A single methionine, long, flexible and oily, is the landmark of this site, lying where two binder helices reach it at once. It belongs to the target, a phasin domain-containing protein from Alphaproteobacteria.

Target sequence: MDKKIADQLTELSQKMMDTVTTLQKINDRTVQDLAKQQLEAAENFIKSGSEQMKNMGNIKTVQDAVSNQAELASEVGKMILSNAQKSMEVLTRGQAELKNLIDQNIKELMERAKTGGK

Starting minibinder, 81 residues: SAEELMDRMGKELPKALKEALKEAEKEGKNPVKVAADTFIPFLYALKDFIKKEDPGLGLKVFDRFLKVFDKEVRKYLKEVN

Backbone model:
């Protein structure tokens, strides 16, 4: 076996293992960012609940109760939609990063296949 | 299923790599080119798997494949000197 070719095979193996490690780090970061988003959504829900308890204390008429119920439904709907949108952004960004790194590695491998491992 | 894919890859990939490297030596082909050509379709499959399935599982399969690949490369180097 030519030592030069042996070194090139070892280098290729190491590069691919480094690539999978980087891909795993990207996925772990995406999972962490999603968890952080869920915690922020939970915090906003707790804040909204606290404000709602204050508003209930100020309800004096039937009309106040009806208006308060409509506002609560609107706020809950906004929080659900906001969390869904932000969660999708986190997931989409994570998938794009994985795809882009895989595409970069495919391009590099195609160059190695053309040039015989240069 | 993803579990069936992982099991089949663990059994079949060492054989496919060993056969590819033996064929490269026999035909006078560059083994680095053969190895790169082996990785390319696997990376395309991984990309498609990540889009449709759990990225964590796909990357675990890829990691397992690469560890087997490294082991077979080291065996190949010992057999040829």
């Amino acid at each position: 076996m030519d030592k030069k070719i042996a070194d090139q095979l070892t280098e290729l193996s190491q590069k691919m293992m480094d690539t999978v490690t980087t891909l795993q780090k990207i996925n772990d970061r995406t999972v962490q960012d999603l968890a952080k988003q869920q915690l922020e959504a939970a915090e906003n829900f707790i804040k909204s609940g606290s404000e709602q308890m204050k508003n209930m204390g100020n309800i004096k008429t039937v009309q106040d109760a009806v208006s308060n119920q409509a506002e609560l439904a609107s706020e809950v709907g906004k929080m659900i939609l906001s969390n869904a949108q932000k969660s999708m952004e986190v997931l989409t960004r994570g998938q794009a990063e994985l795809k882009n790194l895989i595409d970069q590695n495919i391009k590099e491998l195609m160059e190695r296949a053309k040039t015989g491992g240069k | 299923s993803a579990e069936e894919l992982m099991d089949r890859m663990g059994k079949e990939l060492p054989k496919a790599l060993k056969e590819a490297l033996k064929e490269a030596e026999k035909e006078g082909k560059n083994p680095v080119k053969v190895a790169a050509d082996t990785f390319i379709p696997f990376l395309y499959a991984l990309k498609d798997f990540i889009k449709k399935e759990d990225p964590g599982l796909g990357l675990k399969v890829f990691d397992r494949f690469l560890k087997v690949f490294d082991k077979e490369v080291r065996k190949y180097l010992k057999e040829v000197n």

All structures and binding outcomes here are predictions from modelled interfaces, not measurements. Each round alters the parent sequence, meaning the best design so far, and is compared with it.

## Round 1

Problem: What does Lys47→Ser, in binder helix 2, do?

Solution: The modelled interaction gets weaker. Lysine touches target Lys99 and Ile102 and forms a salt bridge with Asp103. Serine, short and uncharged, keeps only Ile102, so reach and charge probably both matter.

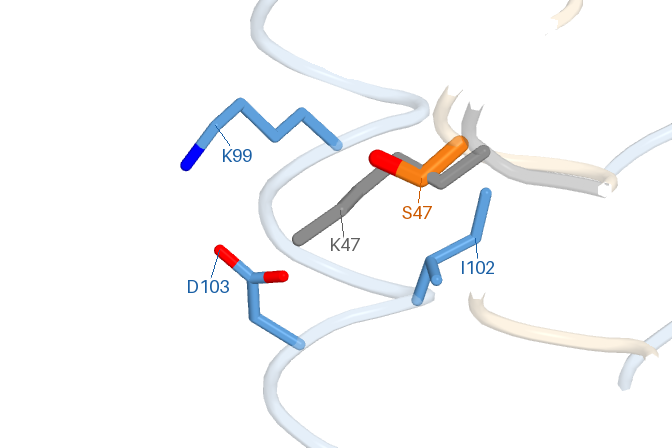
Lys47→Ser near target Lys99, Ile102 and Asp103, with the old side chain gray, the new one orange and target residues blue. Here and below, any dashes link polar atoms that lie close in one sampled model; some don't hold up in repeat predictions, and the text doesn't count them.

## Round 2

Problem: How does Leu59→Gly, in binder helix 3, fare?

Solution: It makes the modelled interaction much weaker. Leucine rests against target Leu23 and Gln24, whereas the variant has no reliable placement. Glycine removes the side chain and may also loosen the helix.

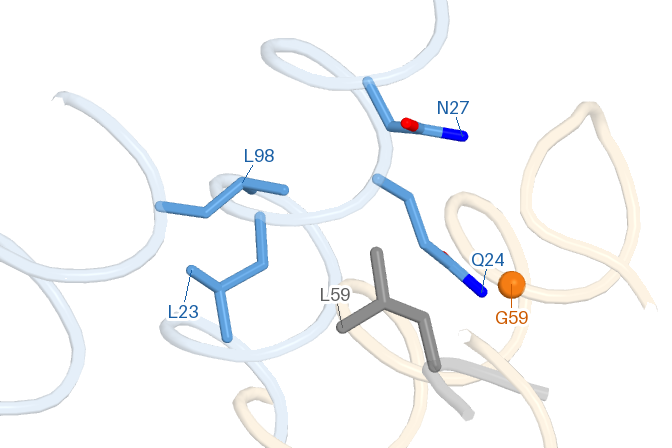
Leu59→Gly overlaid on the parent's pose, near target Leu23, Gln24, Asn27 and Leu98.

## Round 3

Problem: What about Leu59→Phe at the same binder position?

Solution: The modelled interaction is far weaker, and the binding arrangement is uncertain. Phenylalanine is hydrophobic too, but its rigid ring may not fit where leucine meets target Leu23 and Gln24.

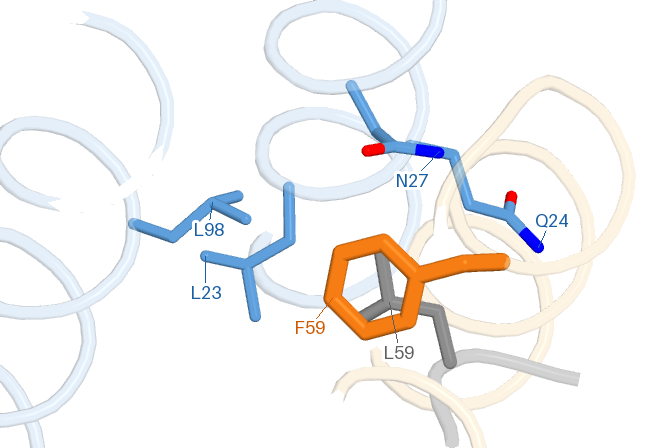
Leu59→Phe overlaid on the parent's pose, near target Leu23, Gln24, Asn27 and Leu98.

## Round 4

Problem: What follows from Leu43→Arg, in binder helix 2?

Solution: The modelled interaction weakens sharply. Leucine nestles against target Asn105, Ile106 and Leu109. The variant cannot be placed with confidence, plausibly because arginine brings a charge into this largely oily patch.

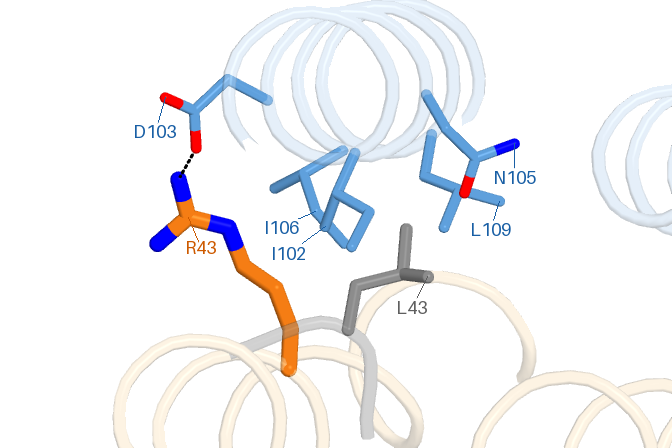
Leu43→Arg near target Ile102, Asn105, Ile106 and Leu109.

## Round 5

Problem: How does Lys33→Leu, early in binder helix 2, compare?

Solution: A weaker modelled interaction results. Lysine touches target Ala113, while leucine meets Gly116 instead. Binder Asn30 loses its hold on Gly116, hydrogen bond included, and binder Val32 leaves target Gly117. That disturbance may explain the cost.

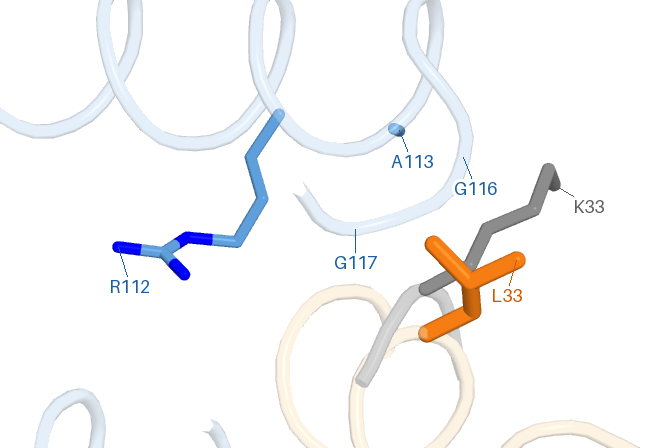
Lys33→Leu near target Arg112, Ala113, Gly116 and Gly117.

## Round 6

Problem: What is the effect of Ala35→Asn, in binder helix 2?

Solution: The modelled interaction becomes much weaker, with no dependable pose. Alanine only grazes target Leu9 and Leu12. A larger, polar amide may find neither room nor hydrogen-bond partners there.

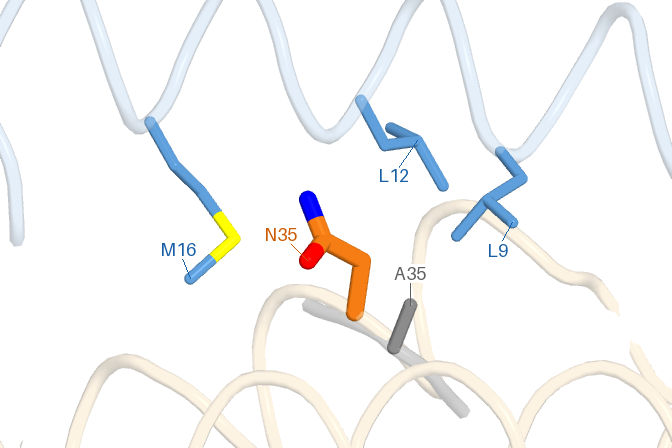
Ala35→Asn near target Leu9, Leu12 and Met16.

## Round 7

Problem: What happens with Ile40→Trp and Tyr44→Ile in binder helix 2, plus Tyr76→Ile in helix 3?

Solution: Together they greatly weaken the modelled interaction. In the parent sequence, Ile40 meets target Leu109 and Met110, Tyr44 meets Ile106 and Met110, and Tyr76 meets Met1. The variant's placement is uncertain. Tryptophan may crowd the interface and the isoleucines may leave gaps, but these effects cannot be separated.

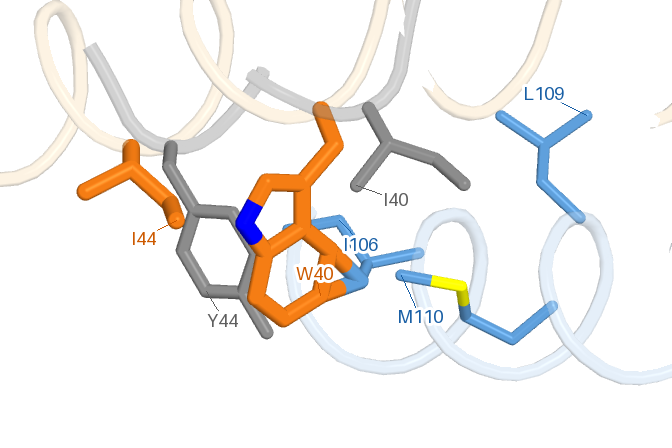
Ile40→Trp and Tyr44→Ile near target Ile106, Leu109 and Met110.

## Round 8

Problem: How does the binder respond to Leu59→Val?

Solution: Its modelled interaction is much weaker, and no trustworthy pose emerges. Valine is shorter and branches nearer the backbone, so it may fall short of target Leu23 and Gln24. Alongside glycine and phenylalanine, this suggests that leucine's particular size and shape matter.

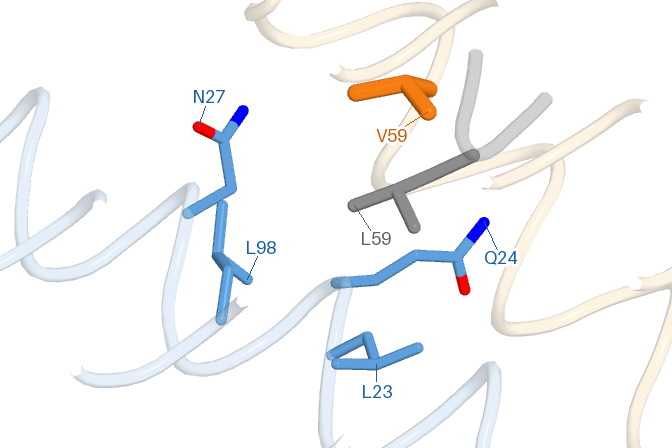
Leu59→Val overlaid on the parent's pose, near target Leu23, Gln24, Asn27 and Leu98.

## Round 9

Problem: What comes of Leu46→Gln in binder helix 2, with Leu66→Phe and Phe69→Tyr in helix 3?

Solution: The modelled interaction weakens. Glutamine loses leucine's contact with target Ile102. Phe66 keeps target Met16 and Val20 but drops Met17, while Tyr69 keeps Ser13 and adds Leu12. Binder Phe39 also leaves Met16. Lost hydrophobic contact may be responsible, though no replacement is isolated.

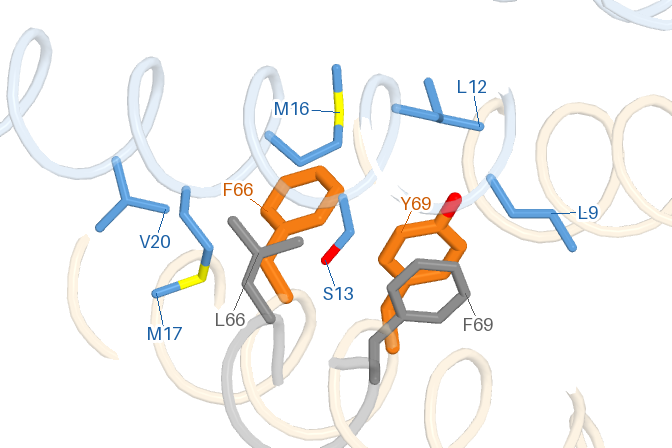
Leu66→Phe and Phe69→Tyr near target Leu12, Ser13, Met16, Met17 and Val20.

## Round 10

Problem: What does Leu66→Lys do alone in binder helix 3?

Solution: It weakens the modelled interaction. Lysine retains target Met17 and Val20 but gives up Met16, an oily neighbor probably better suited to leucine. Elsewhere, binder Asp63 gains a hydrogen bond to target Gln24, but binder Phe39 and Leu43 lose target Leu12 and Leu109, respectively.

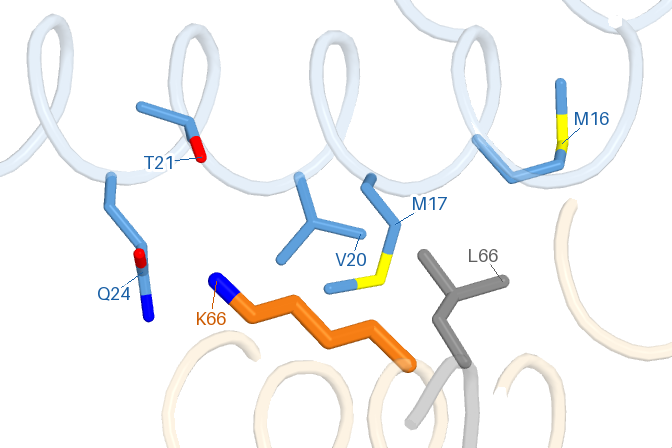
Leu66→Lys near target Met16, Met17, Val20 and Gln24.

## Round 11

Problem: Where does Phe39→Tyr, in binder helix 2, lead?

Solution: It leads to a weaker modelled interaction. The ring keeps target Met16 and Leu109 but loses Leu12, and binder Phe69 leaves target Ser13. The added hydroxyl probably sits poorly among these nonpolar side chains.

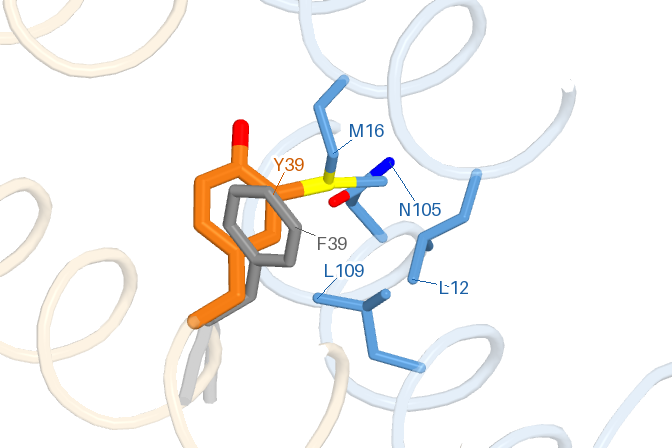
Phe39→Tyr near target Leu12, Met16, Asn105 and Leu109.

## Round 12

Problem: What results from Ile40→Glu, in binder helix 2?

Solution: The modelled interaction gets far weaker. Isoleucine covers target Leu109 and Met110, but glutamate keeps only Met110. Binder Phe39 loses target Leu12, and binder Tyr44 loses Met110. A carboxylate is likely costly on this water-repelling surface.

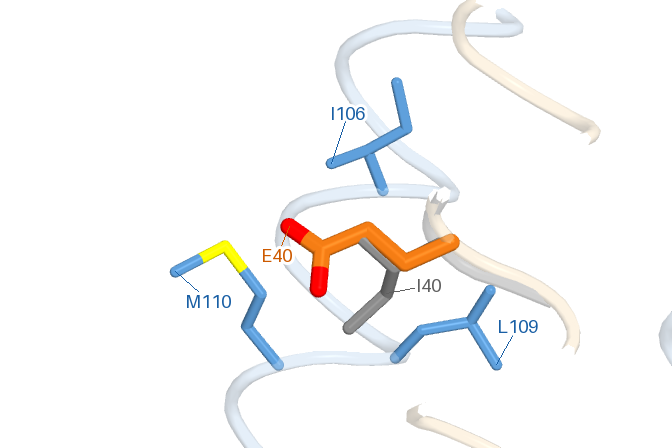
Ile40→Glu near target Ile106, Leu109 and Met110.

## Round 13

Problem: How does Asp70→Glu, in binder helix 3, turn out?

Solution: The modelled interaction is greatly weakened, and the pose is in doubt. Aspartate hydrogen-bonds to target Ser13 and touches Met17. Glutamate has the same charge, so its extra length may spoil that geometry.

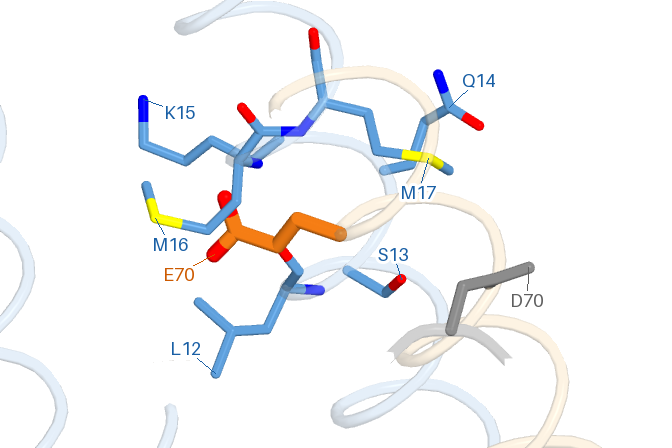
Asp70→Glu overlaid on the parent's pose, near target Ser13, Gln14, Met16 and Met17.

## Round 14

Problem: What is the effect of Tyr44→Phe, in binder helix 2?

Solution: The modelled interaction gets stronger, and this variant becomes the parent sequence. Both rings lie against target Ile106 and Met110, and the only listed change is that binder Asp63 leaves target Val20. Contacts do not explain the gain, though a ring without a hydroxyl may suit these oily partners.

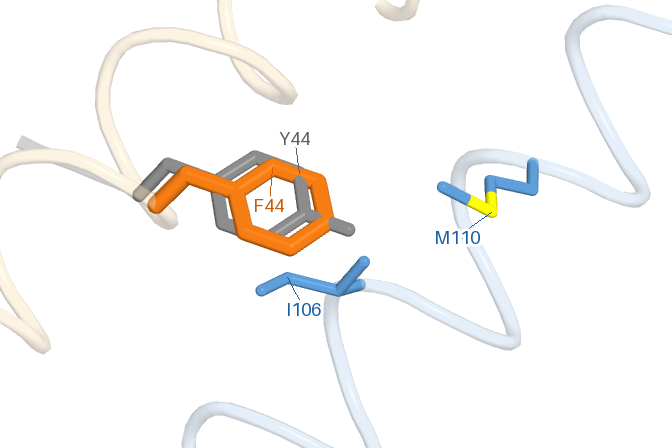
Tyr44→Phe near target Ile106 and Met110.

## Round 15

Problem: What does Asn30→Met, in the binder loop before helix 2, do?

Solution: A much weaker modelled interaction follows. Methionine still touches target Gly116 but cannot reproduce asparagine's hydrogen bond to its backbone. Binder Phe62 also loses target Met16 and Leu23, so the loop may help position the whole binder.

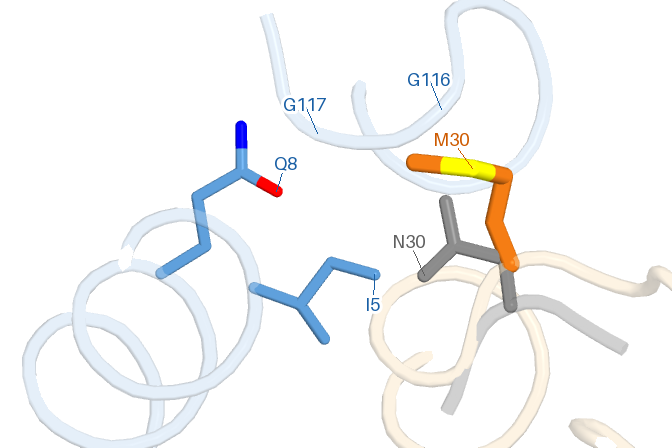
Asn30→Met near target Ile5, Gln8, Gly116 and Gly117.

## Round 16

Problem: How does Leu57→Val, in binder helix 3, fare?

Solution: It strengthens the modelled interaction and joins Phe44 in the parent sequence. Neither side chain makes lasting contact with the target, so contacts leave the gain unexplained.

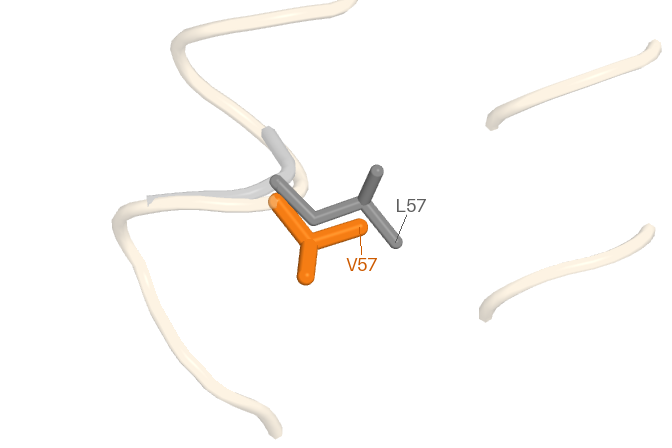
Leu57→Val, with no target residue close enough to draw.

## Round 17

Problem: What follows from Leu43→Phe, Phe44→Arg and Lys47→Tyr, all in binder helix 2?

Solution: The modelled interaction becomes far weaker. Phe43 keeps leucine's partners and adds target Met16, Thr19 and Ile102. However, Arg44 loses target Met110, and Tyr47 trades Ile102 and the Asp103 salt bridge for Lys99. Binder Ile50 also loses its backbone hydrogen bond to target Gln95. Wider contact apparently cannot offset poorer chemistry, although no single replacement can be blamed.

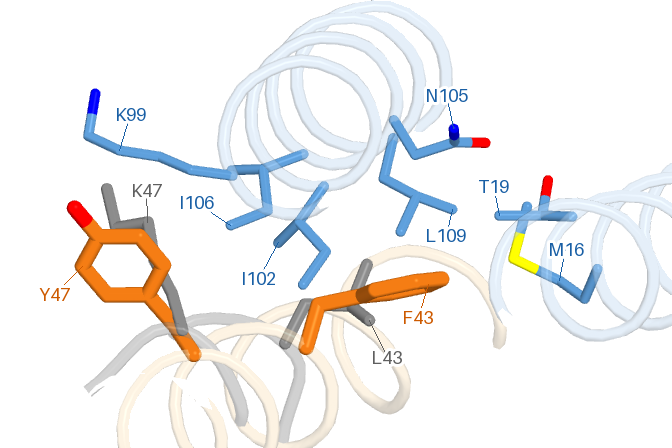
Leu43→Phe and Lys47→Tyr near target Met16, Thr19, Lys99, Ile102, Ile106 and Leu109.

## Round 18

Problem: What comes of Leu46→Ala, Phe49→Ile and Ile50→Leu, all in binder helix 2?

Solution: The modelled interaction grows stronger, and all three are carried forward. Ala46 only brushes target Ile102, which leucine touched firmly, and position 49 has no stable target contact before or after. Leu50 keeps the backbone hydrogen bond to target Gln95 and the contact with Leu98, and now also lies against Gln95 and Lys99. Binder Leu59 gains target Asn27 and loses Gln24. This repacking may help, but the credit belongs to the set.

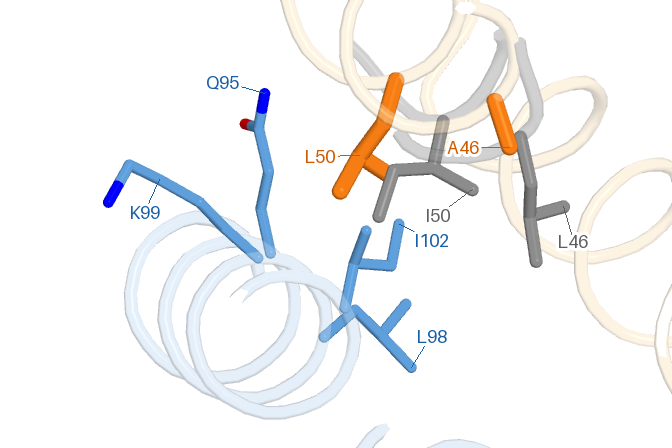
Ile50→Leu and Leu46→Ala near target Gln95, Leu98, Lys99 and Ile102.

## The overall best design

The best design carries Tyr44→Phe, Leu46→Ala, Phe49→Ile, Ile50→Leu and Leu57→Val. Its modelled interaction is far stronger than the starting design's, and its interface is predicted with confidence.

Final sequence: SAEELMDRMGKELPKALKEALKEAEKEGKNPVKVAADTFIPFLFAAKDILKKEDPGVGLKVFDRFLKVFDKEVRKYLKEVN

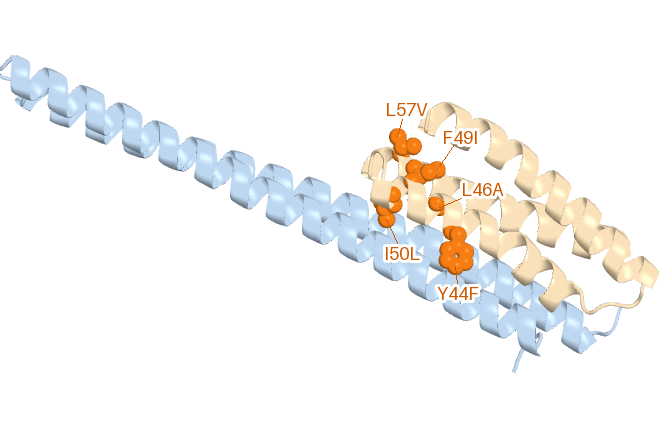
The final complex, with the target pale blue, the binder pale orange and side chains that differ from the start shown as orange spheres.

## What this target wants

The predictions favor a closely fitted hydrophobic face. On binder helix 2, Phe39, Ile40, Leu43 and Phe44 cover target Met16, Ile106, Leu109 and Met110. On helix 3, Leu59 meets target Leu23, and Leu66 meets Met16 and Val20. A small residue is favored at binder position 35, and so are Val57 and the combination of Ala46, Ile49 and Leu50.

Around that face, the predictions favor polar groups with the right reach: binder Lys47 for target Asp103, Asp70 for Ser13, and Asn30 near Gly116, with lysine retained at binder position 33. They disfavor charges at binder positions 40, 43 and 66, ring hydroxyls at 39 and 44, a smaller or aromatic residue at 59, and a longer acid at 70.